# Designing a nanobody against a DUF192 domain-containing protein

The target, a DUF192 domain-containing protein from Bacteroidota: MRLFNQYLLFALIIILTSCKETSNKVVQPIKIEFKNEGDLRVVAGTSDSLRASFKIEVADDDYEHQRGLMDRQSMENDQAMLFIFPDSNLRSFYMKSTYIPLDIIYIGQDRKIVSIRPNNKPLDETSIPSGLPAMYVLEVNAGLAEQYGMKTGDSIAFKINE

The starting nanobody, numbered sequentially along its chain: QVQLQESGGGLVQAGGSLRLSCAAAGRTFSIDTTGWFRQAPGKEREFVGTMVADDGSTYYADSVKGRFIISRDNAKNTVYLQMNSLKPEDTAVYYCAALLATGHYYADHHYWGQGTQVTVSS

Computed backbone of the complex, before any changes:
Amino acid sequence: MRLFNQYLLFALIIILTSCKETSNKVVQPIKIEFKNEGDLRVVAGTSDSLRASFKIEVADDDYEHQRGLMDRQSMENDQAMLFIFPDSNLRSFYMKSTYIPLDIIYIGQDRKIVSIRPNNKPLDETSIPSGLPAMYVLEVNAGLAEQYGMKTGDSIAFKINE
Amino acid sequence: QVQLQESGGGLVQAGGSLRLSCAAAGRTFSIDTTGWFRQAPGKEREFVGTMVADDGSTYYADSVKGRFIISRDNAKNTVYLQMNSLKPEDTAVYYCAALLATGHYYADHHYWGQGTQVTVSS
């Protein structure tokens, strides 16, 4: 009886310390690495001069469209995400679960920029509409559209790796 | 689910005017953008113009700019397309489209009306 009670007390202490150690574990955030799936250039509509070059990750299905750059911690200035939709239509994006400040660039079926929505704030769930039909959307670090002088009427050209 | 109903189509002389209406019905929802598209026989559907609900910004195709005006009545959940200085090339079925801004889902959130015929005679 007394020895059994001592072992039960020690077993309880061991269980409590194990639970305490387990409860002290921090769940690591999911780390999502940039996937280099191709290259993209932005070309001036009036002169064909190069404005910018990016390595691109491609979002081309419904799941990837919805996720985009959500839960990512950073992106390099030479990296971008290119969204490819099956049709040219009205688009709307937001910054939900998005920690990277972004410029959002809407591009028509003819691969010309139709709208630039710059300096979108992290975690802002306010809608960011295209205003005009878009088939492609390019997301870059906030400020790069202005820095590279991107304008409506500029063109994109891209190549997706095999 | 959103249902869109266009009205106000018909036959009009060249140089005349028509006003189309797009009434939204269904459960309470947030419309992000309302747009107008048109399709003439044997042609692909063509963008006409949009209004962004948040700030009321409007955008127009070059072919209609300065002649067509989008407005809204929020109390009636209705968007209008005022078409002025109509030309025979404006003859088409006009469609209303709405984009809902949810952003959580795989599914496309575009909704289309049934269309209304506009015929512009010489």

All structures and binding outcomes here come from computational prediction, not from measurement.

## G35M + T50I + G103Y

The nanobody's G35 (CDR1) grazes target L90, and G103 (CDR3) grazes target M70 and Y94. T50 (CDR2) rests against target L90 and hydrogen-bonds to the G131 backbone. What do larger, more hydrophobic side chains do here?

Predicted affinity decreases sharply, and the starting design remains the running best. The variant cannot be placed reliably on the target. Crowding at either glycine or loss of the threonine hydroxyl could be responsible.

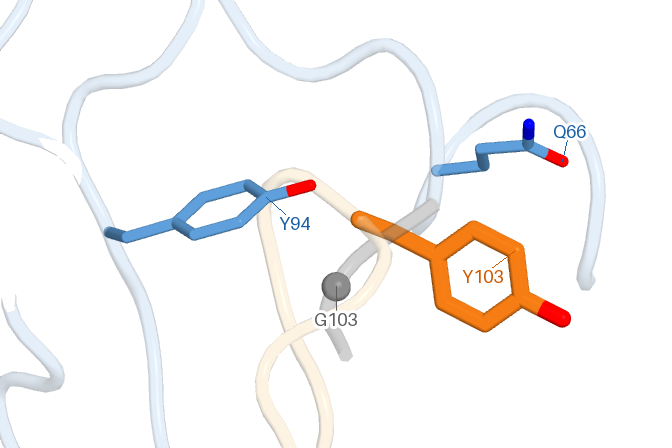
G103Y near target Q66 and Y94, with the old side chain gray, the new one orange and target residues blue. Only one of the repeated predictions is pictured each time, with dashes for its possible hydrogen bonds; some don't hold up in repeat predictions, and the text doesn't count them.

## A107S

A107, in CDR3, makes no consistent contact with the target. Does adding a hydroxyl matter?

Predicted affinity increases, making this the running best. S107 forms a backbone hydrogen bond with target S92. Nearby, the binder's G103 gains a hydrogen bond to target K96, and its Y105 bonds to the backbones of L69 and Y94. Serine may settle the whole loop against the target.

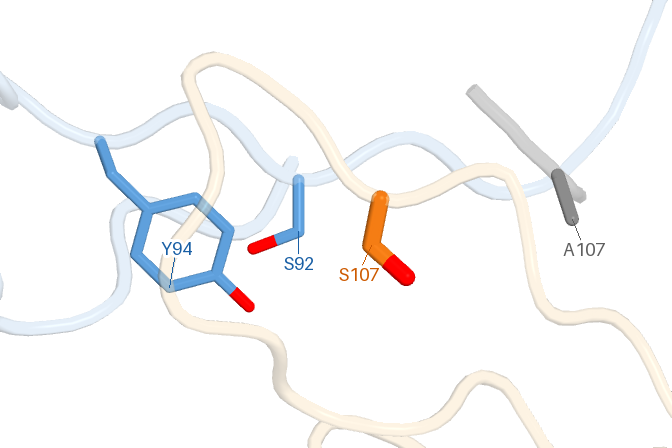
A107S with target S92 and Y94, the old binder overlaid on the new pose.

## D32E + H104L + H109L

In CDR1, D32 hydrogen-bonds to target S92 and S127. In CDR3, H104 now only brushes target Q66, Y94 and K96, while H109 has no lasting contact. How do a longer acid and two leucines fare?

They are expected to help, and all three join the running best. E32 bonds to target Y94 and S127 and leans on Y94. L104 lies against target Q66, while L109 meets N89 and L90 and pairs with the L90 backbone. Extra reach and nonpolar surface probably outweigh a few contacts lost elsewhere, though the credit cannot be divided.

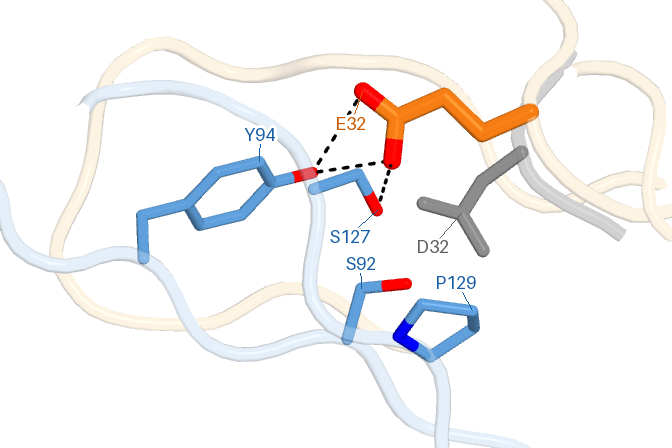
D32E with target S92, Y94, S127 and P129.

## Y59V + L104Y + L109V

Y59, in CDR2, covers target G131 and L132. The binder's L104 touches target Q66, and L109 sits against N89 and L90. Can these positions be resized?

The predicted cost is large, so the running best stands. V59 reaches only target L132, Y104 still meets Q66, and V109 keeps its grip on L90. The binder's Y106 loses its bond to target Q66. Reduced coverage at 59 may contribute, but the contacts hardly explain so large a drop.

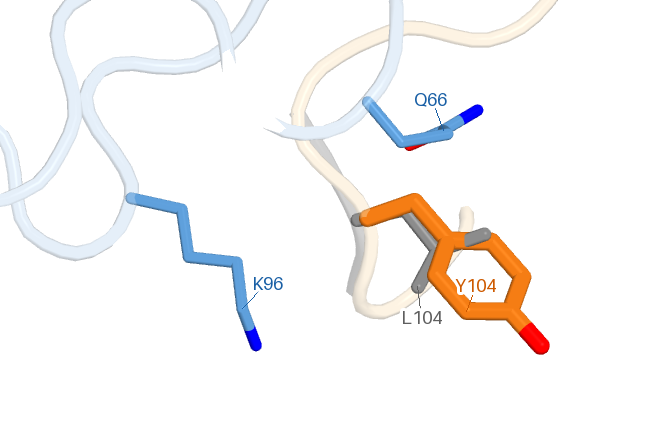
L104Y with target Q66 and K96.

## E32D + A101P + Y105R

The binder's E32 bonds to target Y94 and S127, and A101 (CDR3) skims Y94. Y105 nestles among target Q66, G68, M70, F83, F93 and E139, hydrogen-bonding to E139 and the L69 backbone. What happens with a shorter acid, a proline and an arginine?

Predicted affinity is essentially unchanged, and the mutations are not kept. D32 bonds to target S92, Y94 and S127, and P101 rests on Y94. R105 leaves the target's phenylalanines but forms a salt bridge with E139 and a hydrogen bond to T98. These polar gains may offset the lost aromatic packing.

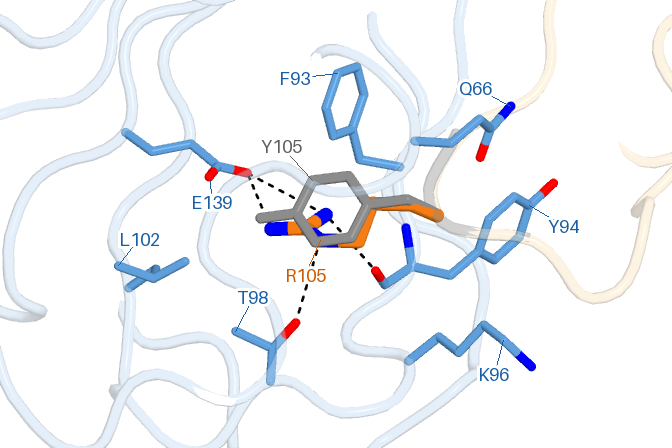
Y105R with target Q66, F93, Y94, T98 and E139.

## S107L

In the running best, S107 pairs with the backbone of target S92 and also hydrogen-bonds to Y94. How does leucine compare?

It is expected to hurt badly and is dropped. L107 only skims target R91 and S92, and the binder's E32 loses hold of Y94. A bulky nonpolar group probably keeps the loop from lying close to this stretch of the target.

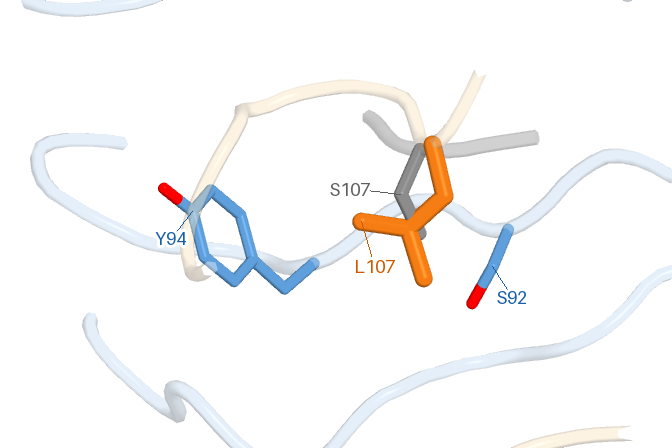
S107L with target S92 and Y94.

## L100Y + A101G + Y105F

The CDR3 residues L100 and A101 lightly touch target Y94, while Y105 bonds to target L69 and E139. What follows from changing the first two and removing the tyrosine's hydroxyl?

Predicted affinity falls steeply, leaving the running best in place. Y100 and G101 make no stable contact. F105 lies against target H65, Q66 and Y94, away from F83, F93 and E139. The hydroxyl may be what holds the ring in its pocket, although the other mutations cloud that inference.

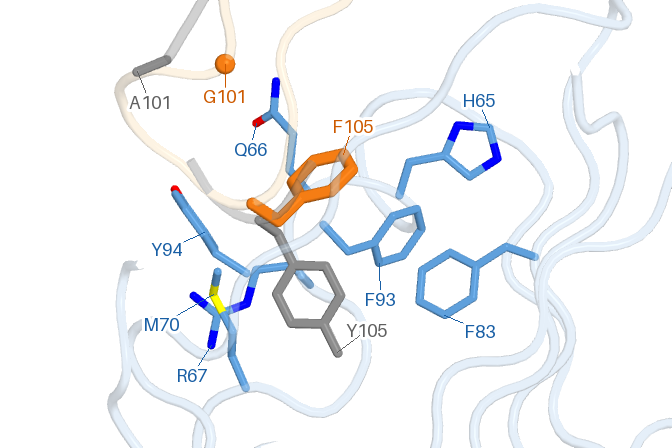
Y105F and A101G with target H65, Q66, F83, F93 and Y94.

## D108S

D108, in CDR3, forms a salt bridge with target R91 but also sits near the like-charged D87. What is its charge worth?

Predicted affinity holds about steady, and aspartate stays. S108 hydrogen-bonds to target R91. That bond, together with relief from repulsion by D87, plausibly makes up for the salt bridge.

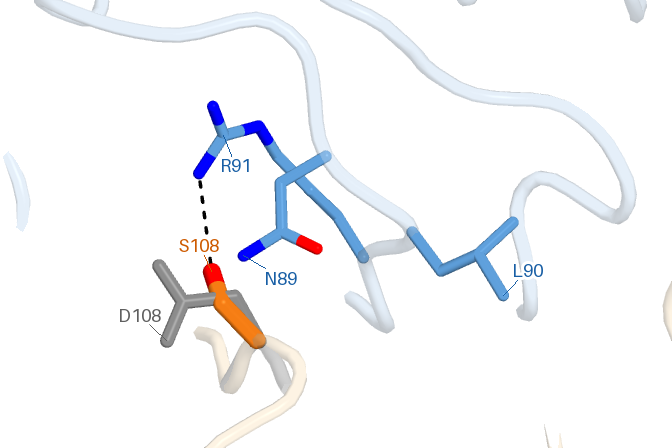
D108S with target N89, L90 and R91.

## S107A

The binder's S107 bonds to target S92 and Y94. With its neighbors changed since serine was introduced, what does a return to alanine do?

The reversal brings a large decrease in predicted affinity, so serine stays. A107 keeps the backbone pairing with target S92 but loses the bond to Y94, and the binder's Y106 loses its bond to Q66. Small size alone seems insufficient, and the hydroxyl probably helps organize the loop.

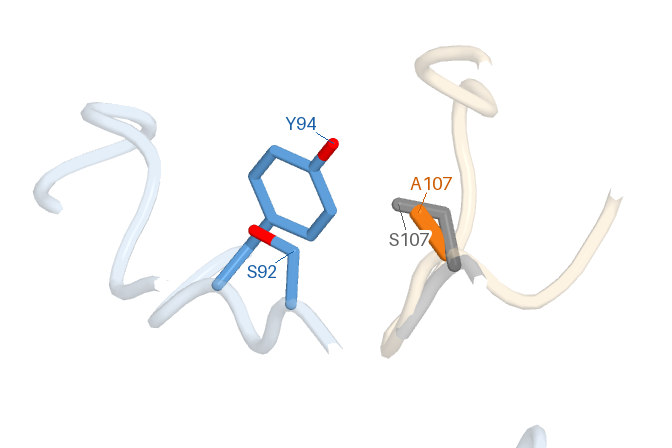
S107A with target S92 and Y94.

## E32D + G35F + L109F

The binder's E32 engages target Y94 and S127, G35 grazes L90, and L109 lies along N89 and L90. How does a shorter acid combine with two phenylalanines near L90?

The combination is expected to hurt greatly and is set aside. No dependable binding arrangement emerges. Aspartate at 32 was tolerated earlier, so the rings are likelier causes, particularly as an earlier variant enlarging G35 behaved similarly.

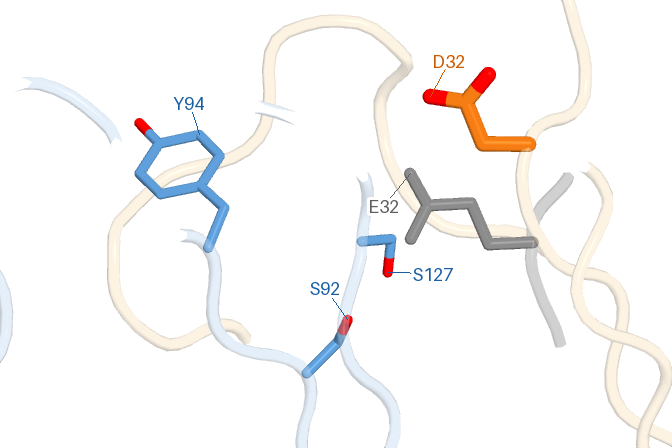
E32D with target S92, Y94 and S127.

## Y106G

Y106, in CDR3, lies against target H65, Q66, F85 and F93, and its backbone bonds to Q66. What happens without its side chain?

Predicted affinity drops heavily, and the running best is unchanged. G106 makes only glancing contact with target H65, F85 and S92. The nanobody shifts, and its E32 parts from target Y94 and S127. Glycine probably leaves this largely aromatic patch unfilled and loosens the loop.

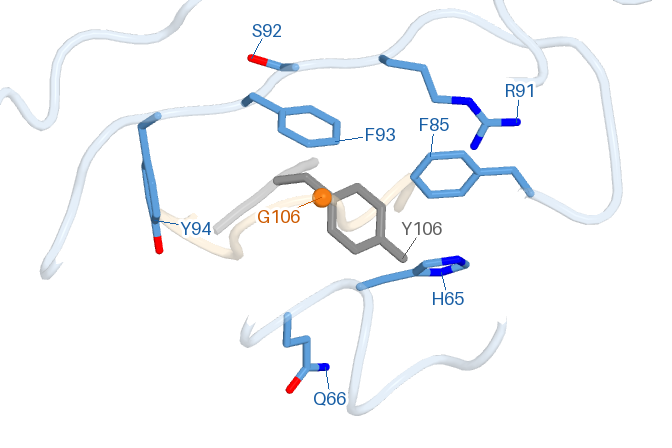
Y106G with target H65, Q66, F85 and F93.

## L99I + L100M + Y105D

In CDR3, L99 rests on target R91 and S92, L100 brushes Y94, and Y105 reaches into the pocket containing E139. What do two hydrophobic swaps and an aspartate bring?

They bring a large predicted loss, and none is kept. I99 touches target L90 instead, and M100 finds no steady partner. D105 retains target Q66, M70 and the Y94 backbone but loses the rest of the pocket. A short acid probably suits neither the phenylalanines nor the negative E139.

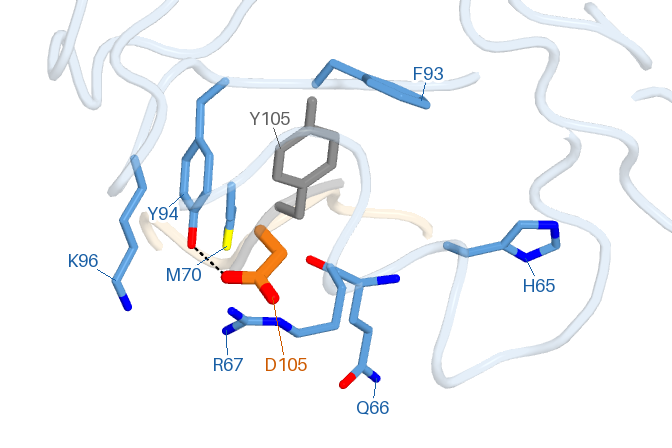
Y105D with target Q66, M70, F93 and Y94.

## A101G + Y106V + H110V

The binder's A101 skims target Y94, Y106 covers H65, Q66, F85 and F93, and H110 (CDR3) currently has no consistent contact. What comes of shrinking all three?

Predicted affinity increases, and this variant becomes the running best. V106 keeps target H65, F93 and the bond to Q66, while G101 and V110 touch the target only faintly. The binder's F37 regains target P133, L99 regains L90, and S107 now rests against Y94 instead of bonding to it. Unlike glycine, valine apparently fills enough of the patch at 106, and the slimmer loop may seat better. No single mutation can be credited.

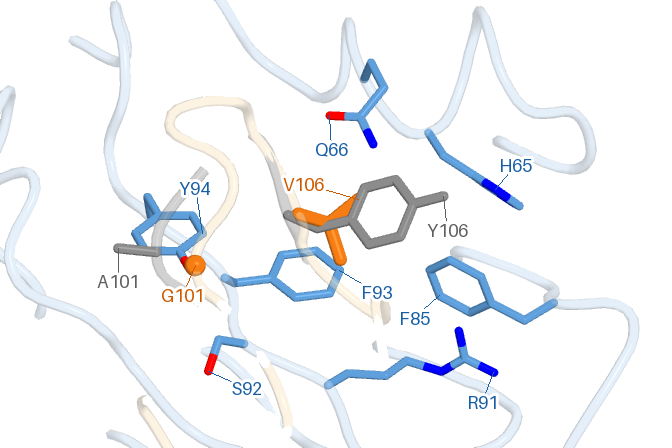
Y106V and A101G with target H65, Q66, F85, F93 and Y94.

## T33V + L99F + Y105T

T33, in CDR1, grazes target L90 and P129. The binder's L99 lies on target L90 and R91, and Y105 occupies its pocket. How do valine, phenylalanine and threonine serve here?

They are expected to hurt severely, so the running best stands. The modelled complex is too uncertain to read contacts from. Threonine is presumably too short to reach target E139 as tyrosine does, and F99 may add crowding.

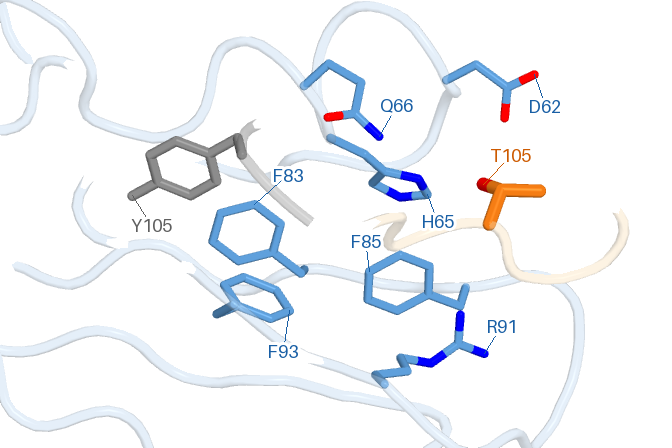
Y105T with target H65, Q66, F83 and F93, the variant overlaid on the earlier pose.

## D54L + V106G + S107D

D54, in CDR2, just reaches target T126. The binder's V106 touches target H65 and F93, and S107 lies along S92 and Y94. What is the effect of leucine, glycine and aspartate?

Predicted affinity decreases markedly, and the variant is discarded. L54 and D107 hold no stable contacts, G106 merely brushes target Q66, and the binder's E32 loses Y94. Glycine at 106 was costly by itself, and a charge at 107 may compound the damage.

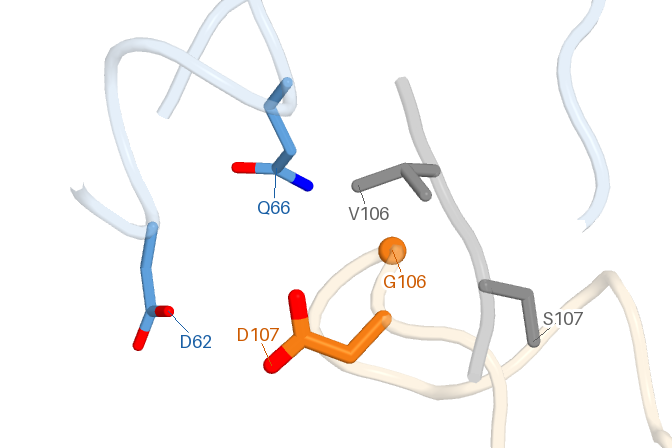
V106G and S107D with target D62 and Q66, the old binder overlaid on the new pose.

## S107E

The binder's S107 pairs with the target S92 backbone and rests against Y94. What does a longer, charged side chain offer?

It is expected to hurt, though less than leucine or alanine did, and serine remains. E107 keeps the pairing and hydrogen-bonds to target Y94. However, the binder's E32 loses its bond to S92, and Y105 loses its bond to L69. Glutamate may crowd or repel E32, which uses the same target residues.

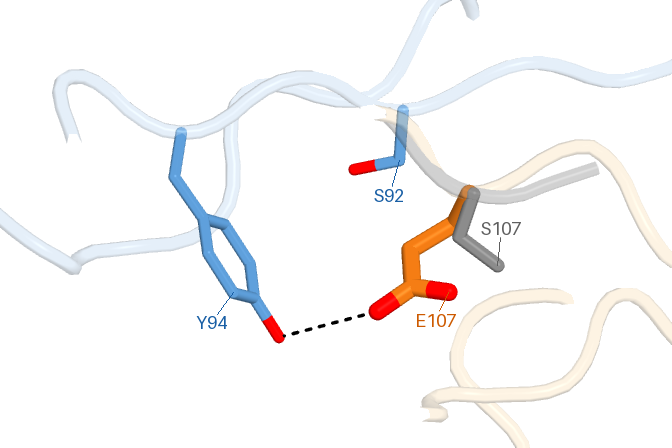
S107E with target S92 and Y94.

## T102V + L104Y + D108L

In CDR3, T102 now only skims target Y94, L104 touches Q66, and D108 bonds to N89 and forms its salt bridge with R91. How do valine, tyrosine and leucine compare?

A steep fall in predicted affinity leaves the running best as it is. V102 makes no lasting contact, Y104 stays on target Q66, and L108 scarcely meets R91. Unlike serine, leucine cannot hydrogen-bond to that arginine, which may matter. Y104 is also suspect, having appeared in another poorly scoring variant.

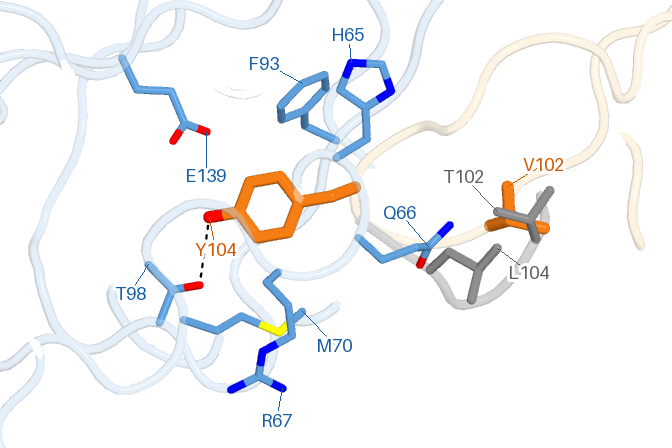
L104Y and T102V with target H65, Q66, M70 and F93, the old binder overlaid on the new pose.

## L99F + Y105W + S107T

The binder's L99 rests on target L90 and R91, Y105 reaches L69 and E139, and S107 lies along S92 and Y94. What happens when each grows a little?

Predicted affinity decreases greatly, and the mutations are dropped. The nanobody changes position, with F99 touching only target L90 and T107 making no steady contact. W105 meets target Q66, M70 and Y94 but loses tyrosine's hydrogen bonds. The loop probably fits too closely to accept this added bulk.

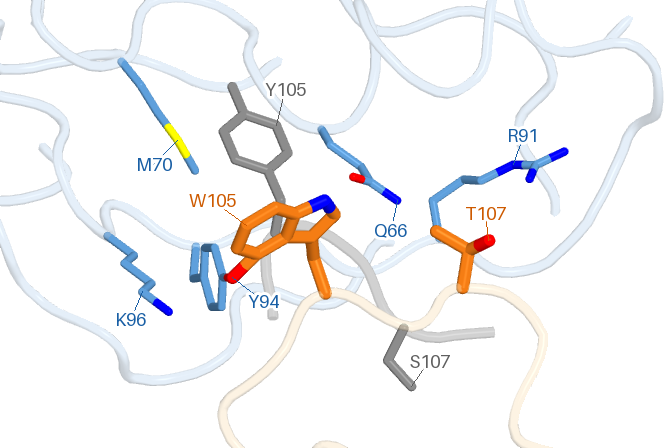
Y105W and S107T with target Q66, M70, R91 and Y94, the old binder overlaid on the new pose.

## What this target wants from a binder

The best design carries D32E + A101G + H104L + Y106V + A107S + H109L + H110V. Its interface is modelled with confidence, and its predicted affinity is far above that of the start.

Its sequence: QVQLQESGGGLVQAGGSLRLSCAAAGRTFSIETTGWFRQAPGKEREFVGTMVADDGSTYYADSVKGRFIISRDNAKNTVYLQMNSLKPEDTAVYYCAALLGTGLYVSDLVYWGQGTQVTVSS

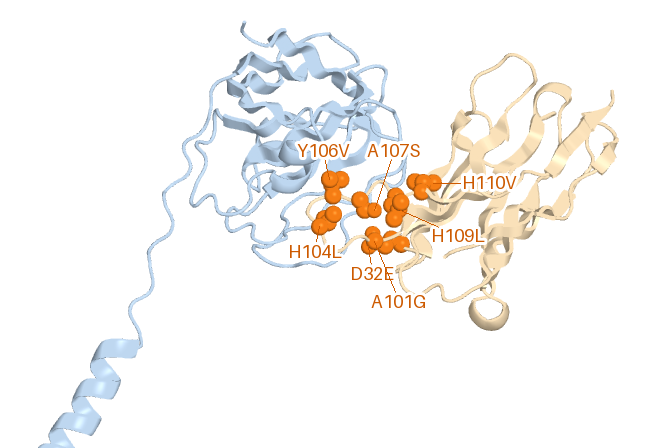
The final complex, with the target pale blue, the binder pale orange and side chains that differ from the start as orange spheres.

The predictions favor a CDR3 lying closely along target residues 89 to 96. Tyrosine at binder position 105 fills the pocket of target M70, F83 and F93 while bonding to L69 and E139. Only arginine, which also reaches E139, appeared there in a variant without a predicted loss. Position 106 is best served by a hydrophobic side chain against target H65 and F93, with valine sufficient. Position 107 favors small, polar serine beside target S92 and Y94, and 108 accepts aspartate or serine to bond with R91.

Around this core, the favored design has an acid at 32 for target S92, Y94 and S127, and leucines at 99 and 104 for L90, R91 and Q66. The framework's F37 and F47, with T50, V52 and Y59 of CDR2, cover target L90 and the loop from P129 to P133. Most of these were never varied.

The predictions most clearly discourage glycine at 106 and replacing serine at 107. Less certainly, because the mutations came in groups, they argue against bulk at 35, aromatic rings at 99 and 104, leucine at 108, and side chains at 105 that cannot bond to target E139.